# Reshaping a minibinder against an aminoglycoside acetyltransferase

The target was aminoglycoside N(6')-acetyltransferase type 1, from Bacillaceae.

Target sequence: MKIIEVSSTKEIAGAAALAVKLWPHQTQNALEQEFKDLLTTNKHVLFMSLEEQYTGFIHFSLRFDYVEGTFSSPVGYVEGIYVEERARNKGTAAALLRTGEQWARHKGCLEIASDVVLGNEKSYKFHEKNGFTEVNRIVCYAKKL

Starting minibinder sequence: GEEELEELVKMLQAFKKKEGREGAFTPEQLEKILRNLLGFSPEIVFKSLMGVMGYDPDEYDELSDEQKEDVDKAYEQYLKYASN

This is the structural model for those sequences.
Amino acid sequence: MKIIEVSSTKEIAGAAALAVKLWPHQTQNALEQEFKDLLTTNKHVLFMSLEEQYTGFIHFSLRFDYVEGTFSSPVGYVEGIYVEERARNKGTAAALLRTGEQWARHKGCLEIASDVVLGNEKSYKFHEKNGFTEVNRIVCYAKKL
Amino acid sequence: GEEELEELVKMLQAFKKKEGREGAFTPEQLEKILRNLLGFSPEIVFKSLMGVMGYDPDEYDELSDEQKEDVDKAYEQYLKYASN
């Protein structure tokens, strides 16, 4: 298994195909365009795991505004992580995370952060296993005008 | 000391307002970040101050002369805070 940094049009398409499984309300075309746009800056990075096919991805960003429960700036932020079922239990998700942590350290981050949808027990376990500590839970309200 | 910290917080808020980024951190959040830097190396402190100001810490050389001066002033003020 290899970890690669996403940069080419082919790699962006591969990352978008994985990301649709994480965000199924989005289209692959929309995700490809979003990834192209965010990769025009040095504040975002995408890594993929590769065997014969792309098997997972992670999206890290730099967040410069306050991140709940942190005491540094910038904070490296896990915007999304997904690993195909066939590549699970092989250390793939942890390898993606470690690669992103190295990127964040290179950027001068002292902390990384992430968020999890409430009730996602697999994600709670993954984060705890990889050294994250839960710092808050939020309830979100919206009102149309 | 505490006076130097208060001045640094005000300085950082003024720099962020000039860049159109006012309100990114409360004064209390900035104080916590700055206190957390005590005991870290000069390199880490400098990179963190750039981050607080919204700049990519790896890209100092790409900043304008005015932006570089602002970062340098913040670092000098941090040294006054940290060395007393």
């Amino acid at each position: 298994m290899k970890i690669i940094e996403v940069s080419s049009t082919k790699e962006i398409a591969g990352a978008a195909a994985l990301a649709v499984k994480l965000w199924p309300h989005q289209t692959q075309n929309a995700l490809e365009q979003e990834f192209k746009d965010l990769l025009t800056t040095n504040k975002h990075v995408l890594f993929m795991s590769l065997e014969e096919q792309y098997t997972g991805f992670i999206h890290f960003s730099l967040r410069f505004d306050y991140v709940e429960g942190t005491f540094s700036s910038p904070v490296g932020y896990v915007e999304g992580i997904y690993v195909e079922e066939r590549a699970r239990n092989k250390g793939t998700a942890a390898a993606l995370l470690r690669t992103g942590e190295q990127w964040a350290r290179h950027k001068g981050c002292l902390e990384i952060a992430s968020d999890v949808v409430l009730g996602n027990e697999k994600s709670y376990k993954f984060h705890e296993k990889n050294g994250f500590t839960e710092v808050n839970r939020i309830v979100c309200y919206a009102k149309k005008l | 000391g505490e006076e130097e910290l208060e001045e640094l917080v005000k300085m950082l808020q003024a720099f962020k307002k000039k860049e159109g980024r006012e309100g990114a951190f409360t004064p209390e959040q900035l104080e916590k970040i700055l206190r957390n830097l005590l005991g870290f190396s000069p390199e880490i402190v400098f990179k963190s101050l750039m981050g607080v100001m919204g700049y990519d810490p790896d890209e100092y050389d790409e900043l304008s002369d005015e932006q570089k001066e602002d970062v340098d002033k913040a670092y000098e003020q941090y040294l006054k805070y940290a060395s007393n």

However plausible they look, all structures and binding effects described here were computed, not measured.

## The loops around target F64 and L110

Step 1 made F25Y/Y75F, in a binder loop and helix 4, and the change was predicted to help. The starting design had no reliable bound pose. Now Y25 lay against target F64, D65 and Y66 and hydrogen-bonded to target S73 and the backbone of F64, while F75 made no lasting contact. Tyrosine's added hydroxyl plausibly anchored the ring, though neither substitution was tried alone. This design became the current lead.

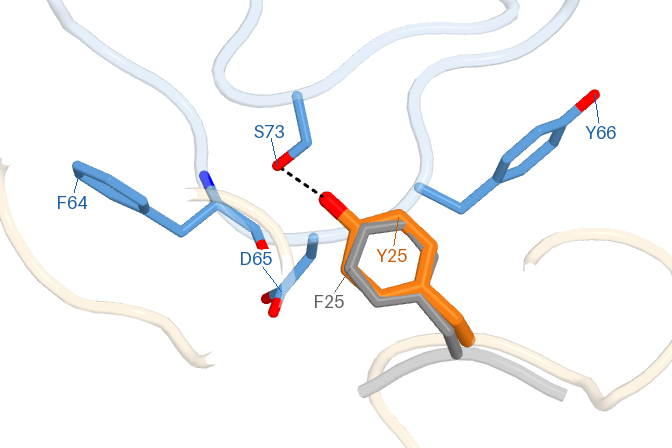
F25Y beside target F64, D65, Y66 and S73, with the old side chain in gray, the new one in orange and target residues in blue. In every panel, a dashed line is a polar contact in that particular model; only those that persist from model to model count as bonds in the text.

Step 2 tried the loop substitutions Y25W/G54V, and the variant was expected to fall far behind the current lead. Y25 had combined packing with hydrogen bonds, and G54 had grazed target K43 and F64; afterward, no dependable pose emerged. Tryptophan is larger and lacks the hydroxyl, while valine restricts backbone shapes open to glycine, so either could have been responsible.

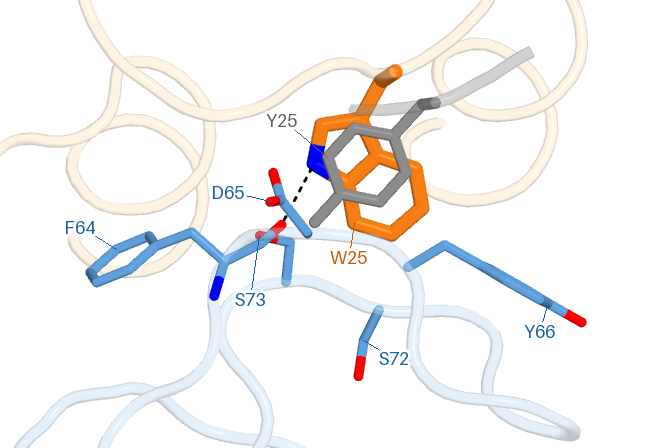
Y25W near target F64, D65, Y66, S72 and S73.

With K10E/R35K/F40A in step 3, the modelled complex seemed about as tightly bound as before. Binder positions 10 and 35, in helices 1 and 2, had no persistent target contact before or after. Loop residue F40 had rested on target L110, and alanine gave up that apparently dispensable contact. The current lead stayed unchanged.

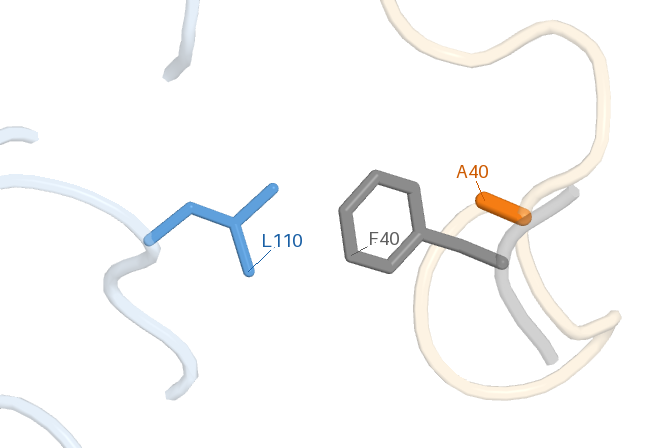
F40A next to target L110.

## Around target S73

In step 4, Q29E/S48F was predicted to hurt badly. Q29, in helix 2, had leaned on target Y66, and S48, in helix 3, had only brushed target S73. The variant could not be placed with confidence. A bulky ring may have crowded the target loop at S73, although the new charge at binder position 29 could also have mattered.

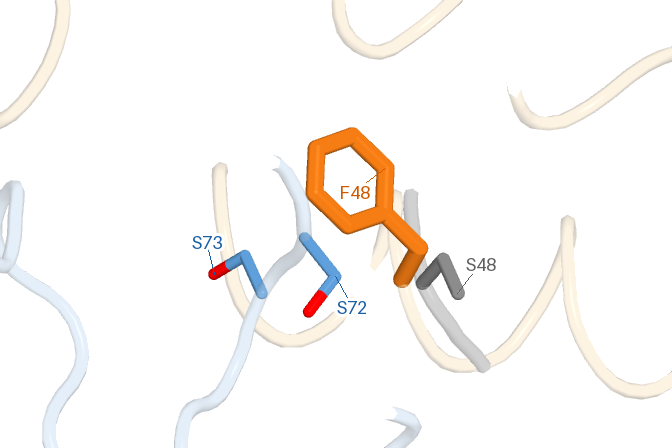
S48F near target S72 and S73, with the variant overlaid on the earlier design's pose.

Step 5 combined K10E/K16M/F40A/S48N, which came out far ahead of the current lead in the predictions. Where serine had scarcely reached target S73, N48 hydrogen-bonded to its backbone. Helix 1 positions 10 and 16 had no regular target contact in either design, and A40 again let go of target L110.

Since K10E/F40A had been part of a neutral step, suspicion fell on the other two substitutions. S48N offered the clearer explanation, as asparagine carries a polar group farther than serine does, but K16M could not be excluded. All four were carried forward.

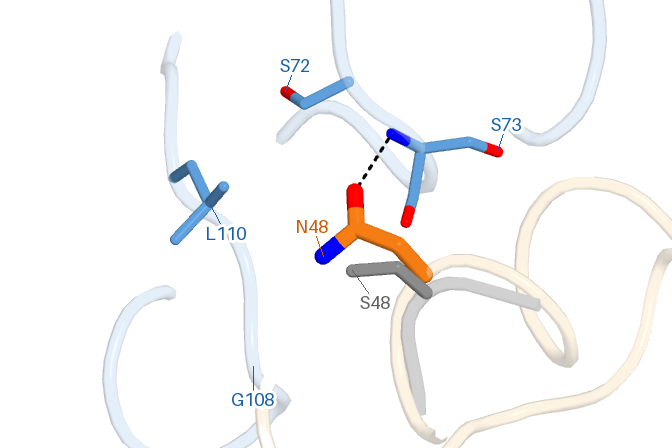
S48N among target S72, S73, G108 and L110.

With A24L/Y25E in step 6, the complex was predicted to be much more loosely bound. Loop residue A24 had nestled against target D65 and shared a backbone-to-backbone hydrogen bond with target Y66, beside the contacts of binder Y25. No convincing pose survived. Glutamate removed the ring and put a negative charge near target D65, while leucine may have been too large for alanine's place.

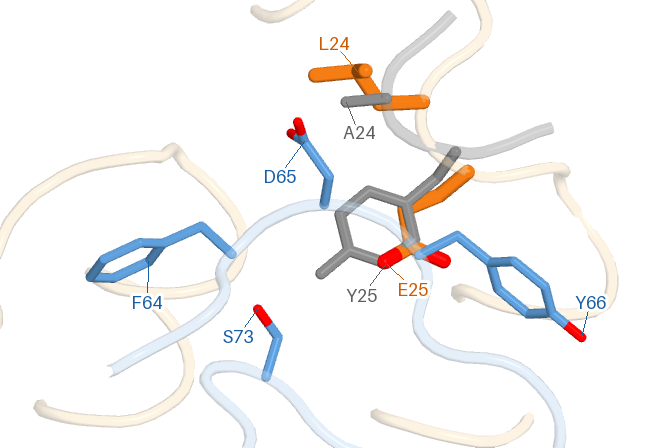
A24L/Y25E beside target F64, D65, Y66 and S73.

The Q29E/N48R/Y55K change in step 7 appeared very harmful to modelled binding. Q29 had touched target Y66, N48 had bonded to the backbone of target S73, and loop residue Y55 had skimmed target F64. With all three charged, the binder's placement became uncertain. Arginine may have been too long to reproduce asparagine's bond, but its effect was not isolated.

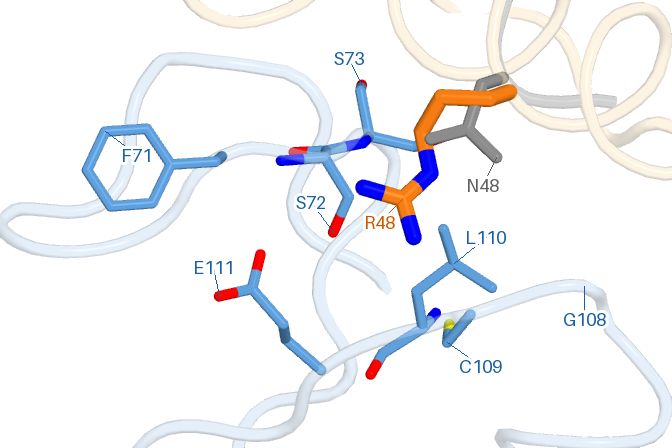
N48R near target F71, S72, S73 and L110, with the variant superimposed on the earlier design's pose.

## The binder loop facing target K107

Step 8 introduced G54R/Y55I/D58Q into one loop, and the result was expected to trail the current lead by a wide margin. R54 pressed on target F64, which glycine had only grazed, and I55 touched it as faintly as tyrosine had. D58 had hydrogen-bonded to target H106 and formed a salt bridge with target K107; Q58 hydrogen-bonded to both but lacked the charge. Losing that ion pair, or glycine's flexibility, may have outweighed the added packing.

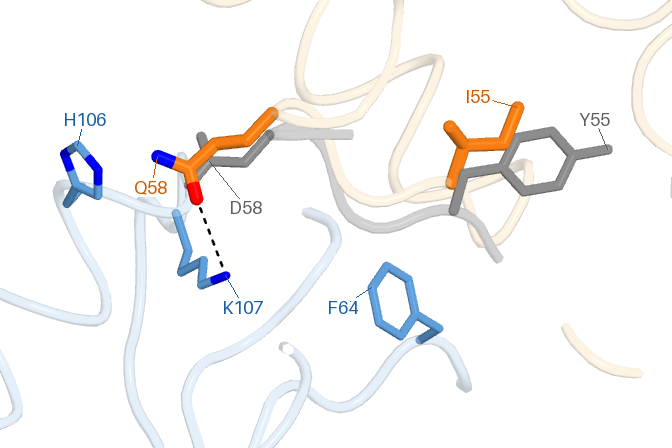
Y55I/D58Q with target F64, H106 and K107.

## The binder's helices

With R35K/F46K/Q77M in step 9, the computed complex seemed more tightly bound. These positions, in helices 2, 3 and 4, made no sustained contact with the target before or after, so the contacts did not explain the gain. All three substitutions joined the current lead.

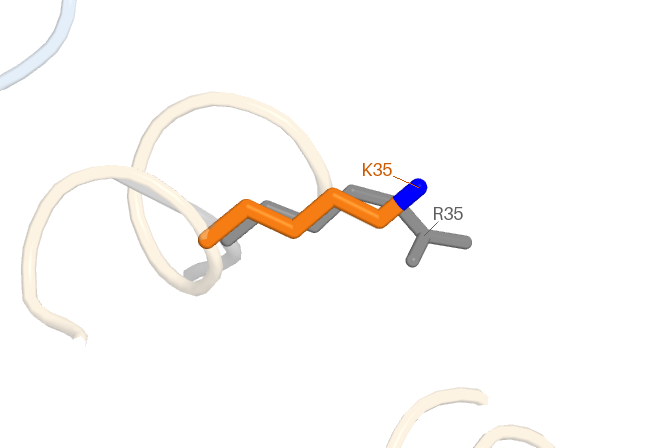
R35K, with no target residue near enough to be drawn.

In step 10, I33Y/N36S/I44M was predicted to hurt. In helix 2, I33 had sat against target F71 and S72. Y33 kept those contacts, reached target Y66 and T70, and hydrogen-bonded to T70 and the backbone of S72. S36 preserved asparagine's packing and its bond to the backbone of target F71, and M44, in helix 3, still met target L110.

Elsewhere, binder K32 gained contacts with target Y66 and T70, but binder D58 lost its packing and salt bridge with target K107. A richer patch on one side may have come at the expense of a more valuable one.

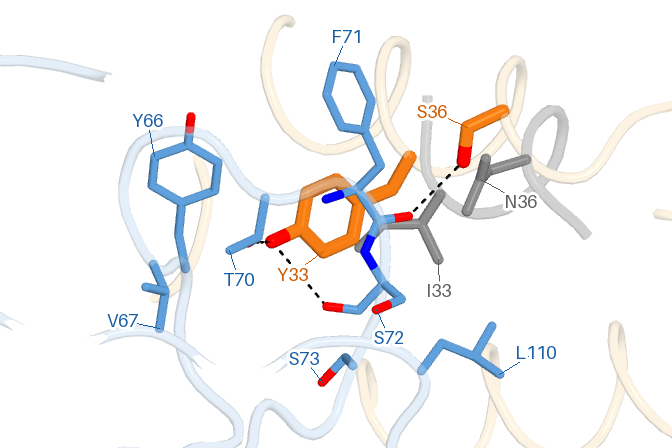
I33Y/N36S near target Y66, T70, F71 and S72.

Step 11 tried I44P/Y55W, and the prediction put it behind the current lead. Proline lost isoleucine's contact with target L110 and, lacking a backbone NH, may also have disturbed helix 3. W55 touched target F64 only lightly, as tyrosine had. Binder R21 gained packing against target F64, while binder A24 slipped off target D65.

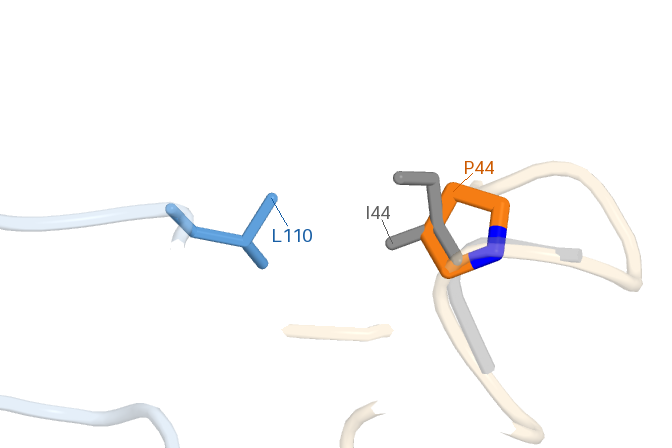
I44P next to target L110.

With I33K/K47R in step 12, predicted binding was far looser. I33 had covered target F71 and S72, whereas K47, in helix 3, had made glancing contacts with target S73, P74 and H106 through G108. The variant had no trustworthy pose. Replacing a hydrophobic side chain with a charged one beside an aromatic ring seemed the likelier cause, since K47R preserved its charge.

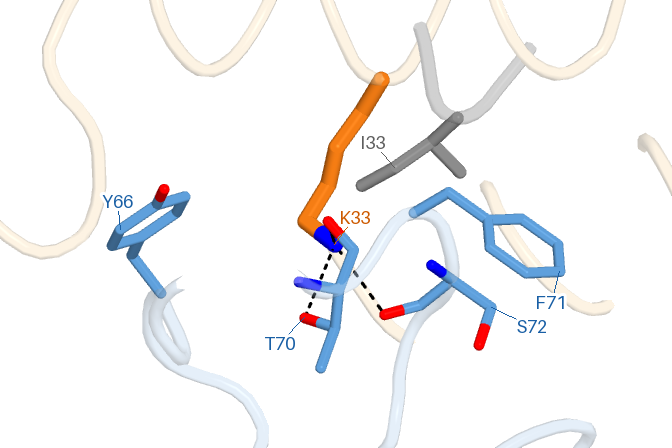
I33K beside target Y66, T70, F71 and S72.

The K32F/I44M/K47L/G51W change in step 13 seemed to damage computed binding severely. K32 had lain on target F71, I44 on target L110, and K47 at the fringe of the interface. G51, in helix 3, had hydrogen-bonded through its backbone to target S73. No clear binding arrangement remained. Such a close backbone approach probably left little room for tryptophan, though any of the four substitutions could have contributed.

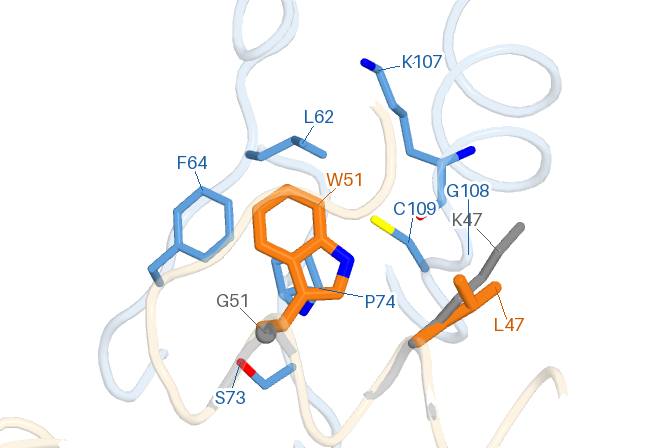
K47L/G51W near target F64, S73, P74 and K107, with the variant placed on the earlier design's pose.

## The surface spanning target N42, F64 and S73

Step 14 made the loop substitutions G54W/D56R, and the variant was expected to finish far behind the current lead. W54 went beyond glycine's faint contacts, packing against target F64 and D65 and bonding to the F64 backbone. However, R56 exchanged aspartate's salt bridge with target K107 for contact with target N42 and K43. Binder R21 also lost its bond to the target F64 backbone, and binder A24 its contact with target D65. The charge reversal, or tryptophan displacing its neighbors, could explain the decline.

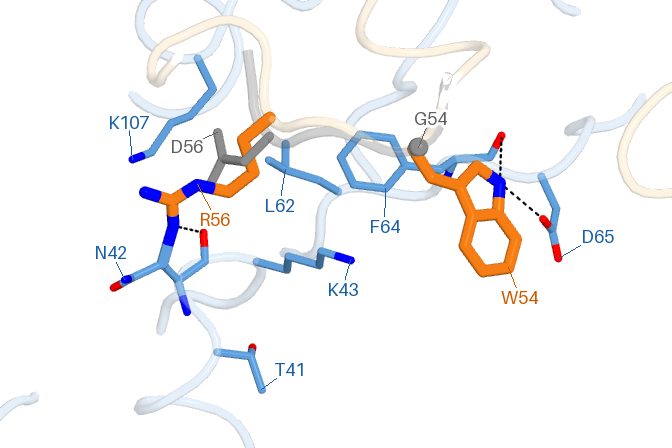
G54W/D56R among target N42, K43, F64, D65 and K107.

With Y25W/K32F/G51K/E59I in step 15, the modelled complex seemed much more weakly held. The old residues had supplied hydrogen bonds to target S73 from Y25 and G51, packing on target F71 from K32, and a hydrogen bond to target N42 from loop residue E59. The new ones gave no reliable pose. Y25W and K32F had each appeared in an earlier setback, but always with other substitutions, so their individual costs stayed unknown.

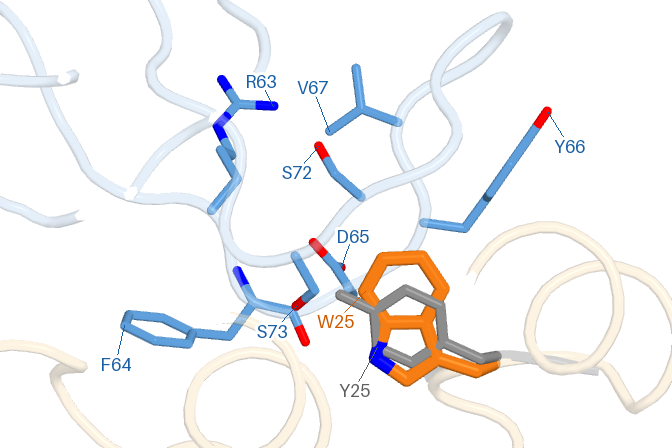
Y25W near target F64, D65, Y66 and S73, with the variant overlaid on the earlier design's pose.

In step 16, N48R/Y55K was predicted to hurt greatly. The bond from N48 to the target S73 backbone and the light touch of Y55 on target F64 gave way to an uncertain placement. This echoed step 7 without Q29E, showing that the pair sufficed to disrupt the model of the current lead.

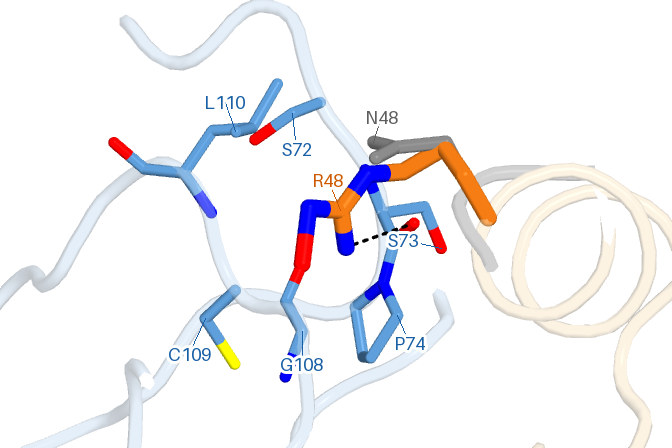
N48R beside target S72, S73, P74 and L110.

Step 17 tried R21L/I33T/D56L, which the predictions placed far below the current lead. Loop residue R21 had hydrogen-bonded to the backbone of target F64, whereas leucine made no lasting contact. T33 retained isoleucine's packing on target F71 and S72. L56 settled against target N42, K43 and F64 but forfeited the salt bridge with target K107, and binder Y25 lost its packing on target F64 and D65. New nonpolar contacts apparently failed to make up for these losses.

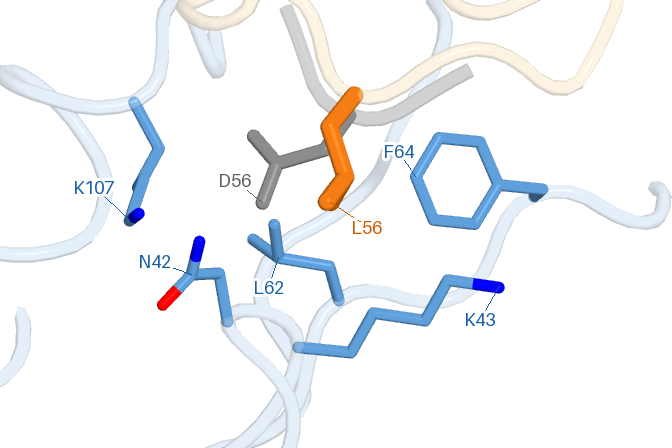
D56L among target N42, K43, L62, F64 and K107.

## The interface as a whole

The best design came from step 9. It carried K10E/K16M/F25Y/R35K/F40A/F46K/S48N/Y75F/Q77M, had a confidently modelled interface, and was predicted to bind far better than the start.

Final sequence: GEEELEELVEMLQAFMKKEGREGAYTPEQLEKILKNLLGASPEIVKKNLMGVMGYDPDEYDELSDEQKEDVDKAFEMYLKYASN

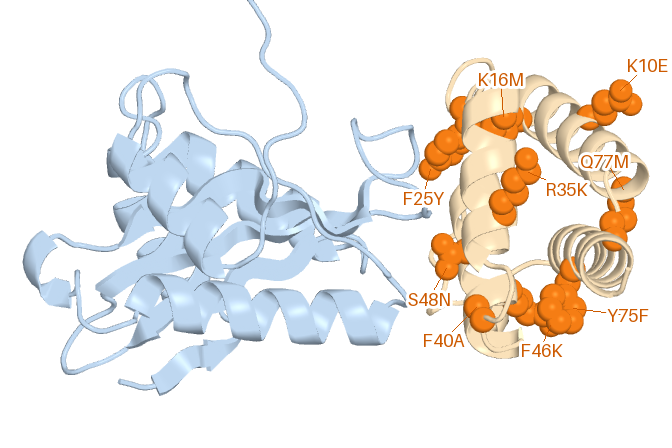
The whole final complex, with the target in pale blue, the binder in pale orange and side chains that differ from the start as orange spheres.

The predictions favored a binder that gripped the target's loops with well-placed hydrogen bonds. At the center were a tyrosine at binder position 25, spanning target F64 through Y66 and S73, and a compact, polar asparagine at 48, reaching the S73 backbone. The backbones of binder G51 and V52 also bonded to target S73, while binder R21 and the small A24 held the backbone of target F64 and Y66.

Around that center, the favored design kept hydrophobic isoleucines at 33 and 44, against target F71 and L110 respectively, with binder Q29 on target Y66 and binder K32 and N36 on target F71. Acidic side chains at 56 and 58 paired with target K107, binder P57 packed against target F64, P74 and K107, and binder E59 bonded to target N42.

The predictions disfavored combinations that replaced binder Y25 or I33, put large side chains at 48, gave up glycine at 51 or 54, or removed the negative charge at 56 or 58. Because substitutions always came in groups, these preferences remained inferences. Extra contacts did not rescue any variant that lost a salt bridge to target K107.